The binder covers a surface of a bacterial SUI1 domain-containing protein made of two helices, the loop that follows the second, and parts of the chain's N-terminal stretch. Charged and polar side chains are mixed here with a few hydrophobic ones.

The target sequence: MNNSRLVWSSDGGDLRKKRAGGTSTVDESTLQLKVRRLTSGKGRTVIEITGLPRNKSWCKDLASQLKKGLGTGGAYKDDFIEIHGEKLEQVTSMLDDRSLKWKKTGG

The binder is an antibody Fv, starting from this design: VH: QVQLPESGPRLVKPSETLSLTCSVSGESISSSYVFWTWIRQHPGKGLEWIGNINSGGNTWYSPSLKTRLTISIDTSKNQFYLRLNSATAADTAVYYCARGSPVLIGGILIGHIMDVWGQGTTVTVSS VL: DIVMTQSPLSLPVTPGEPASISCRSSQSLVNPFGVNRLDWYLQKPGQSPQLLIYLASNRFSGVPDRFSGSGSGTYFTLKISRVEAEDVGVYYCMQSRGRPLTFGQGTKVEIK

HC and LC mark the binder's heavy and light chains, numbered sequentially along each chain rather than by an antibody convention. Residues without either label belong to the target. All structures and binding outcomes here are computed, not measured. Each mutant is made from the best design so far and compared with it.

## LC Phe33Tyr

True or false: LC Phe33Tyr would cost the binder some of its binding to the target.

Prediction: True, binding is lost. In CDR-L1, the phenylalanine rests against Leu70, Gln90 and Met94, spanning both helices. With tyrosine, the complex cannot be placed with confidence, so there are no new contacts to read. The added hydroxyl may be unwelcome in a largely hydrophobic patch. The starting design stays.

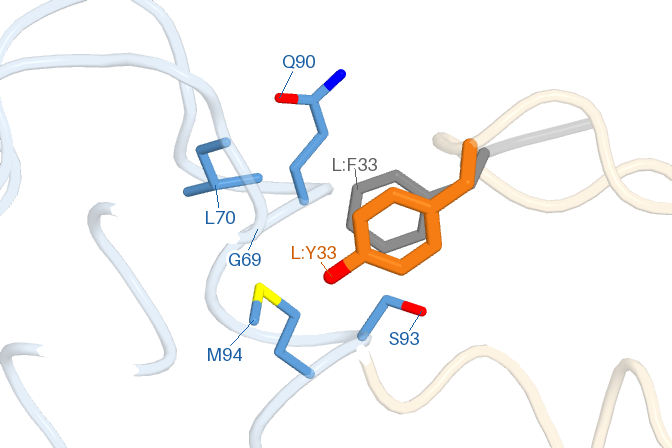
LC Phe33Tyr near Leu70, Gln90 and Met94, with the old side chain gray, the new one orange and target residues blue. Each close-up shows one of several predicted models, with close polar atoms joined by dashes; the description keeps to bonds found in a majority of the models.

## HC Trp60Phe

State whether HC Trp60Phe is favourable or unfavourable for binding.

Prediction: Favourable. The CDR-H2 tryptophan lies against Lys101, while phenylalanine touches both Lys101 and Ser99. Elsewhere, HC Gly56 gains a backbone-to-backbone hydrogen bond with Ser29, and HC Leu109 meets Arg98. The smaller ring probably lets CDR-H2 settle more snugly against the target's loops. This mutant becomes the best design so far.

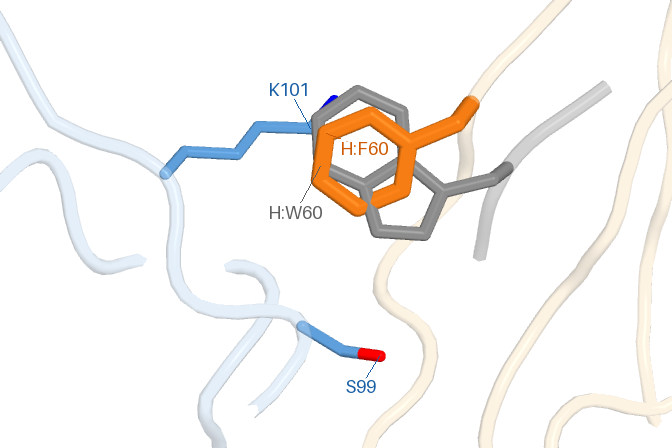
HC Trp60Phe beside Ser99 and Lys101.

## LC Tyr54Phe

Is LC Tyr54Phe likely to be harmful to binding?

Prediction: No, likely neutral. This framework tyrosine touches Leu6, and phenylalanine has no lasting contact. The binder shifts, bringing HC Tyr33 to Leu15 and LC Phe60 to Trp8, but parting HC Leu109 from Arg98. The gains and losses may simply cancel. Tyrosine stays.

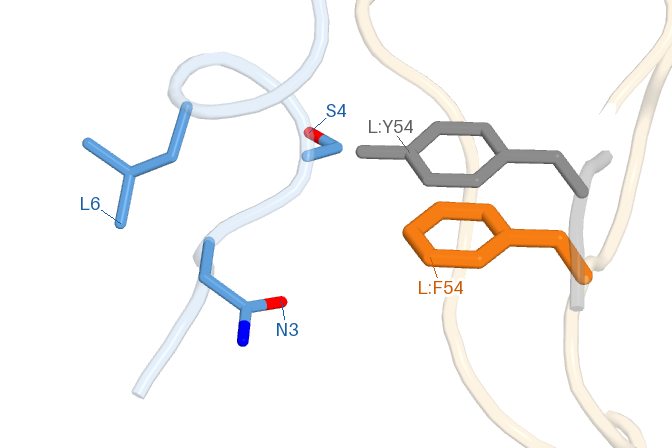
LC Tyr54Phe with Asn3, Ser4 and Leu6.

## HC Phe35Leu

Which direction does the affinity for the target move with HC Phe35Leu?

Prediction: Upward. The CDR-H1 phenylalanine presses on Ser99, which leucine only grazes. HC Asn54 also leaves Ser99, and the bond between HC Gly56 and Ser29 disappears. These losses do not explain the gain, though a smaller side chain might relieve crowding. The change is carried forward alongside HC Trp60Phe.

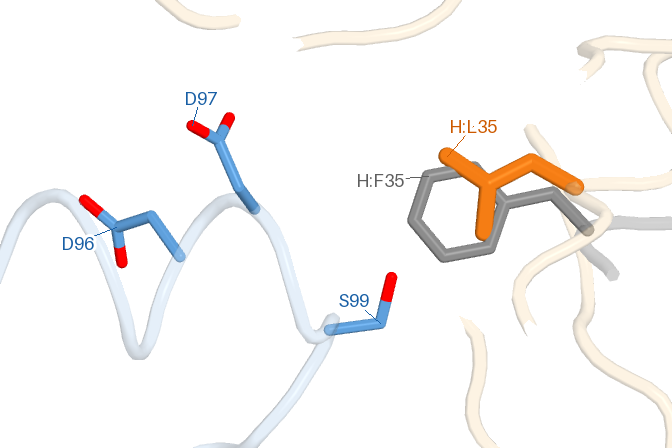
HC Phe35Leu near Asp96, Asp97 and Ser99.

## HC Pro102Leu

Would the HC Pro102Leu mutant bind the target better or worse than the best design so far?

Prediction: Neither; about the same. In CDR-H3, proline just brushes Leu6, whereas leucine lies against Asp97 in a shifted complex. HC Asn54 gains a hydrogen bond to the Arg98 backbone, but HC Leu109 loses both Asp97 and Arg98. One leucine seems to stand in for another, and the change is not kept.

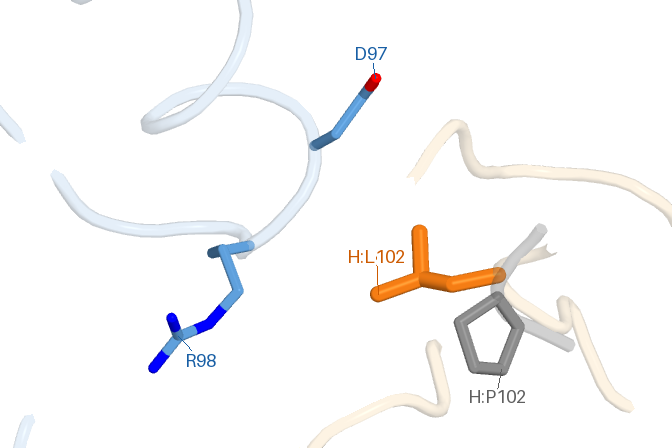
HC Pro102Leu near Asp97 and Arg98, with the old binder laid onto the new pose.

## LC Pro32Ser

Does the LC Pro32Ser mutant bind the target less or more avidly than the best design so far?

Prediction: Far less avidly. This CDR-L1 proline sits along a helix, touching Glu89, Gln90 and Ser93. Serine keeps only Gln90. The binder moves, and neighbouring LC Phe33 trades Gln90 for Gly69, while LC Arg99 gains a salt bridge to Asp96. Proline probably supplies both a nonpolar surface and the stiffness that positions LC Phe33. It stays.

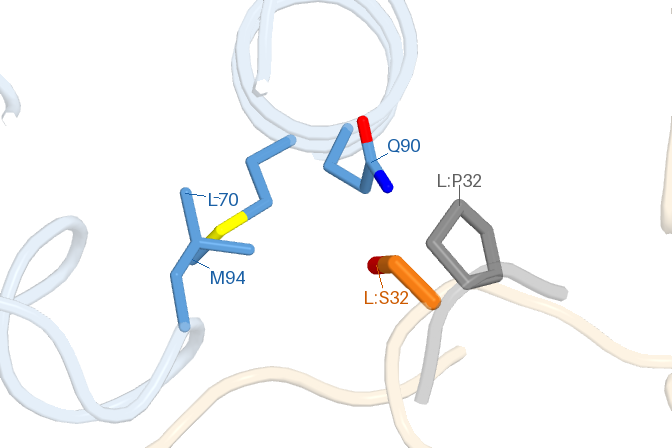
LC Pro32Ser near Leu70, Gln90 and Met94, with the old binder laid onto the new pose.

## LC Asn31Gln

True or false: LC Asn31Gln would weaken binding to the target.

Prediction: True, binding weakens. Asparagine makes only a glancing contact with Ser93, and glutamine holds none. Its CDR-L1 neighbours suffer: LC Pro32 loses Glu89, and LC Phe33 again trades Gln90 for Gly69. HC Tyr33 loses its hydrogen bond to Gln65, although LC Arg99 gains the Asp96 salt bridge. The shorter amide may help shape the loop, and it stays.

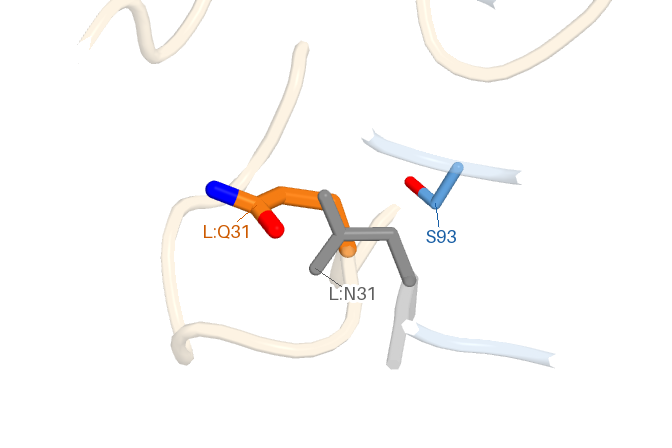
LC Asn31Gln beside Ser93.

## LC Arg37Met

Is LC Arg37Met favourable or unfavourable for binding?

Prediction: Strongly unfavourable. The CDR-L1 arginine forms a salt bridge with Asp97. Methionine is long but uncharged, and finds no stable partner. The binder shifts, adding a contact from HC Ser32 to Leu15 and the LC Arg99 bridge to Asp96, yet these do not compensate. Asp97 appears to need a positive charge opposite it, so arginine stays.

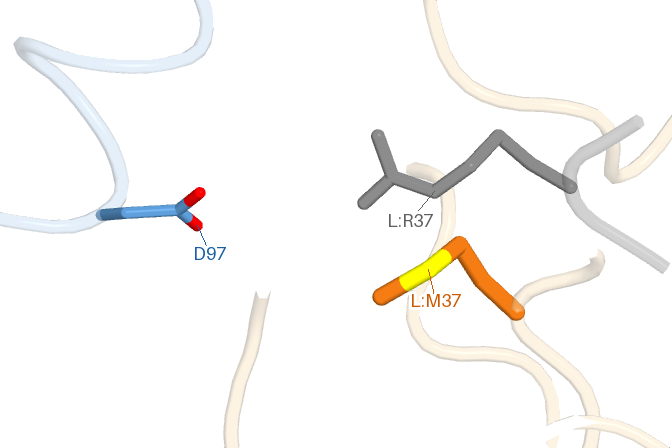
LC Arg37Met near Asp97.

## LC Phe33His

Is LC Phe33His likely to harm binding?

Prediction: Yes, likely harmful. In a shifted complex, histidine keeps Met94, touches Gly69 and hydrogen bonds to its backbone, but gives up phenylalanine's contacts with Leu70 and Gln90. Both tyrosine and histidine bring polar atoms to this position, and both fare worse, suggesting that the patch prefers a wholly nonpolar ring. Phenylalanine stays.

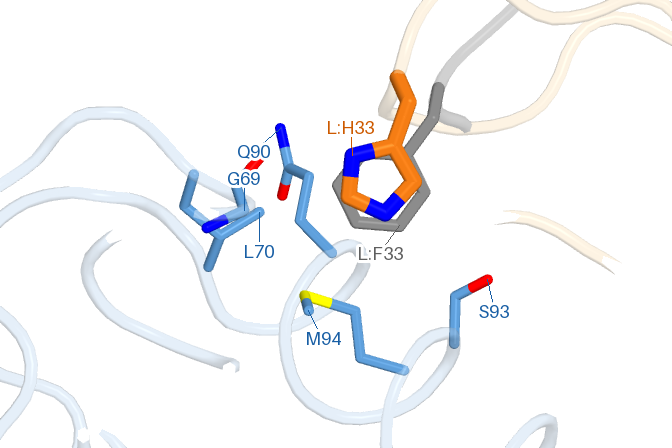
LC Phe33His among Gly69, Leu70, Gln90 and Met94.

## HC Ile105Leu

Which way does affinity move with HC Ile105Leu?

Prediction: Nowhere; it stays put. The CDR-H3 isoleucine skims Ser4, and leucine skims Asn3 instead. The binder shifts and HC Tyr33 loses its bond to Gln65, at no apparent cost. With so little contact, the branching of this side chain probably matters little. The change is dropped.

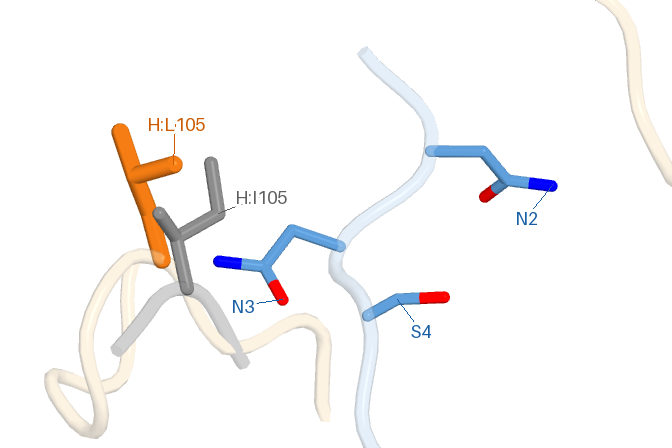
HC Ile105Leu near Asn2, Asn3 and Ser4.

## HC Ser30Gly

Would HC Ser30Gly bind better or worse than the best design so far?

Prediction: About the same. Neither serine nor glycine holds a contact with the target from this CDR-H1 position. The binder moves, but the extra backbone freedom of glycine seems to bring neither benefit nor penalty. Serine stays.

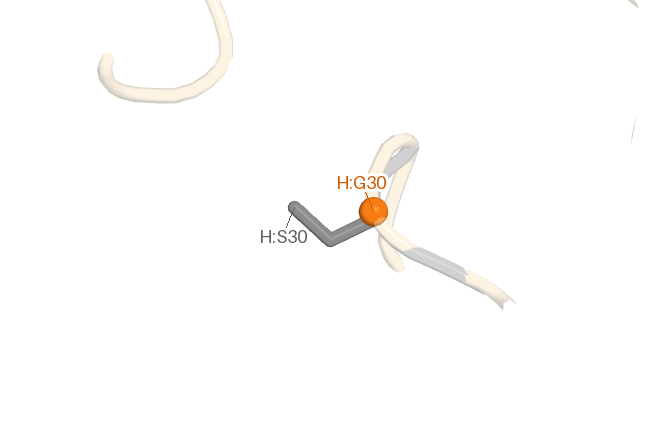
HC Ser30Gly, with the old binder laid onto the new pose and no target residue close enough to draw.

## HC Tyr33His

Does the HC Tyr33His mutant bind less or more avidly than the best design so far?

Prediction: About equally avidly. The CDR-H1 tyrosine hydrogen bonds to Gln65 and leans on Arg98. The shorter histidine keeps neither contact as the binder shifts. The contacts do not explain why this costs nothing, although HC Ile105Leu has already suggested that the Gln65 bond is dispensable. Tyrosine stays.

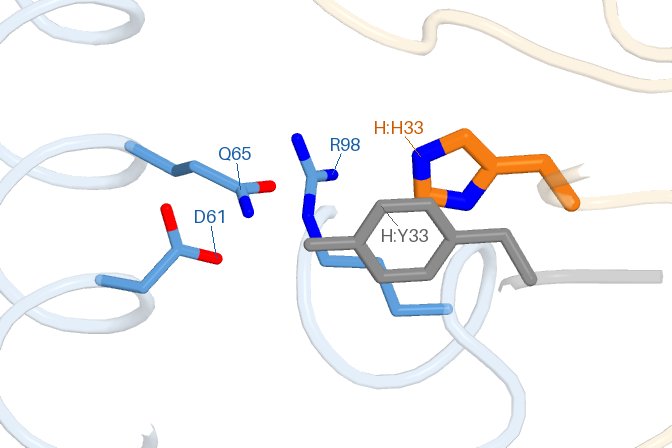
HC Tyr33His near Asp61, Gln65 and Arg98.

## HC Ser28Thr

True or false: HC Ser28Thr would cost the binder some of its binding.

Prediction: False; binding is retained. Threonine adds a methyl group in CDR-H1, where neither residue engages the target. The binder shifts, and the bond from HC Tyr33 to Gln65 again goes without evident penalty. The change is not kept.

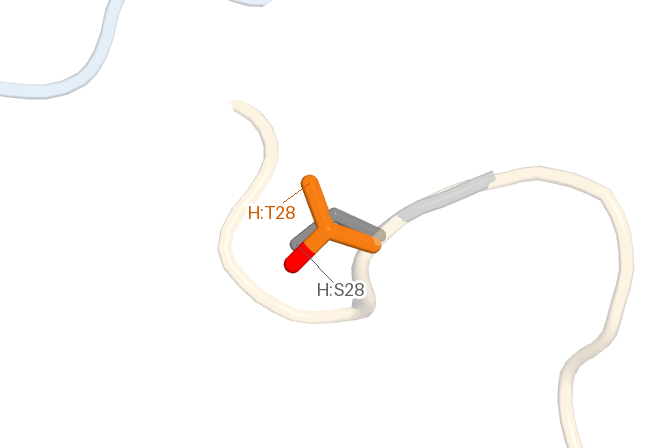
HC Ser28Thr, with the old binder laid onto the new pose and no target residue near enough to show.

## HC Asn58His

State whether HC Asn58His is favourable or unfavourable for binding.

Prediction: Strongly unfavourable. The CDR-H2 asparagine touches Ser29 and hydrogen bonds to the Ser99 backbone. Histidine keeps that bond but leaves Ser29 to lie against Ser99, Leu100 and Lys101. As the binder shifts, HC Phe60 loses Lys101, HC Asn54 regains Ser99, and LC Arg99 swaps its hydrogen bond to the Asp96 backbone for a salt bridge. The bulkier ring probably crowds the site, displacing HC Phe60. The change is dropped.

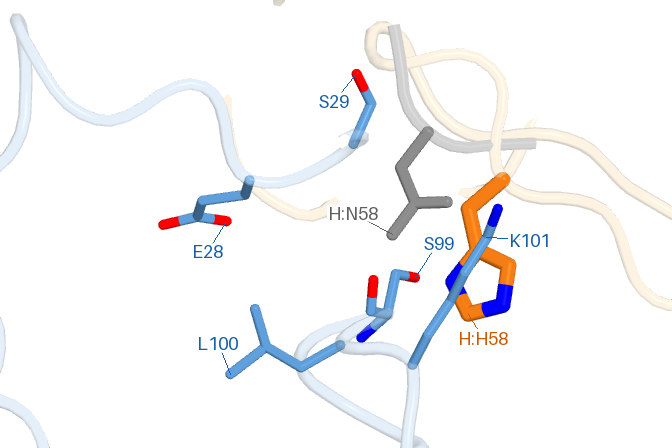
HC Asn58His among Ser29, Ser99, Leu100 and Lys101.

## HC Asn58Ser

Is HC Asn58Ser likely to be harmful to binding?

Prediction: No, likely beneficial, and by a large margin. Serine also keeps the bond to the Ser99 backbone, and touches Glu28 in place of Ser29. The binder shifts, HC Gly56 recovers its backbone bond with Ser29, and the HC Leu109 backbone bonds to Gln65. LC Arg99 gains the Asp96 salt bridge, though several poorer mutants have that too. Since serine, asparagine and histidine all bond to Ser99, size is the likelier explanation: the smallest may let the loops meet most closely. This becomes the best design so far.

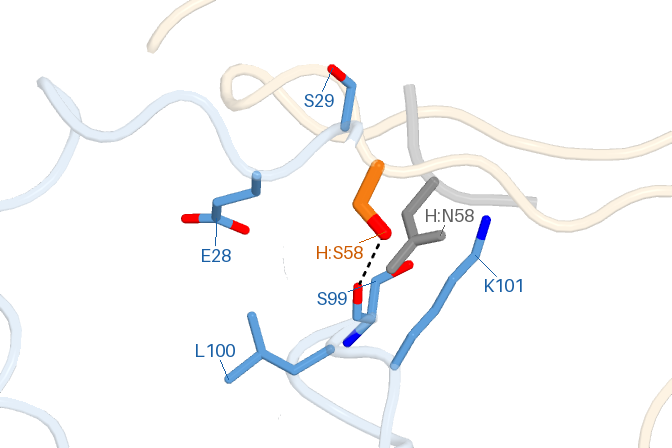
HC Asn58Ser among Glu28, Ser29 and Ser99.

## HC Ile113Thr

In which direction does HC Ile113Thr move the affinity?

Prediction: Neither; it holds level. The CDR-H3 isoleucine has no regular contact, while threonine reaches Leu6 in a shifted complex. HC Glu27 and HC Arg99 meet Trp8, and HC Asn54 meets Ser99. Against that, hydrogen bonds from HC Tyr33 to Asp61 and from HC Leu109 to Gln65 are lost. The exchange appears even, and isoleucine stays.

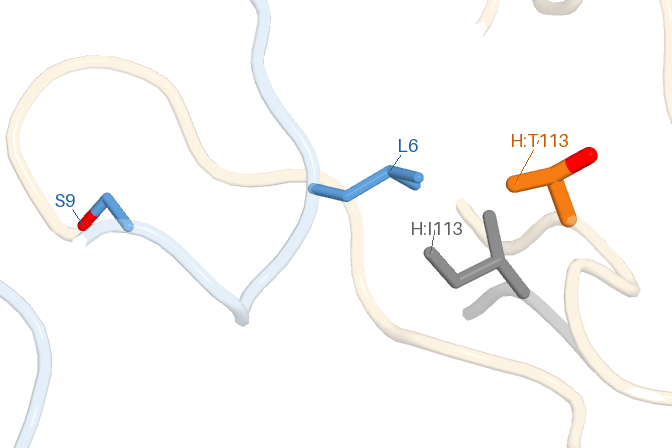
HC Ile113Thr near Leu6 and Ser9.

## What the target wants

The best design overall carries HC Phe35Leu/Asn58Ser/Trp60Phe. It is predicted to bind far better than the starting design, with a confidently modelled interface.

Its sequence: VH: QVQLPESGPRLVKPSETLSLTCSVSGESISSSYVLWTWIRQHPGKGLEWIGNINSGGSTFYSPSLKTRLTISIDTSKNQFYLRLNSATAADTAVYYCARGSPVLIGGILIGHIMDVWGQGTTVTVSS VL: DIVMTQSPLSLPVTPGEPASISCRSSQSLVNPFGVNRLDWYLQKPGQSPQLLIYLASNRFSGVPDRFSGSGSGTYFTLKISRVEAEDVGVYYCMQSRGRPLTFGQGTKVEIK

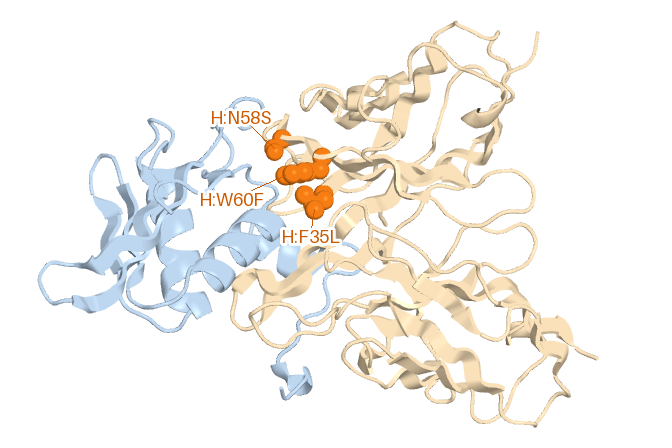
The whole final complex, with the target pale blue, the binder pale orange and the side chains that differ from the start as orange spheres.

On the helices, the predictions favour CDR-L1 as it begins: a nonpolar ring at LC Phe33 against Leu70, Gln90 and Met94, rigid LC Pro32 along Glu89, Gln90 and Ser93, the short amide of LC Asn31 beside them, and a positive charge at LC Arg37 for Asp97. LC Arg99 bonds to Asp96, and HC Ile108, HC Leu109 and HC His112 add further helix contacts, though none of these is tested by a change.

Around Ser99 and Lys101, the predictions favour smaller side chains: leucine at HC position 35, phenylalanine at HC position 60 and, above all, serine at HC position 58, which keeps the hydrogen bond to the Ser99 backbone. Changes at the fringes of CDR-H1 or facing the N-terminal stretch make little computed difference.

The predictions argue against polar rings at LC position 33, loosening or reshaping that loop, removing the charge opposite Asp97, and adding bulk at HC position 58.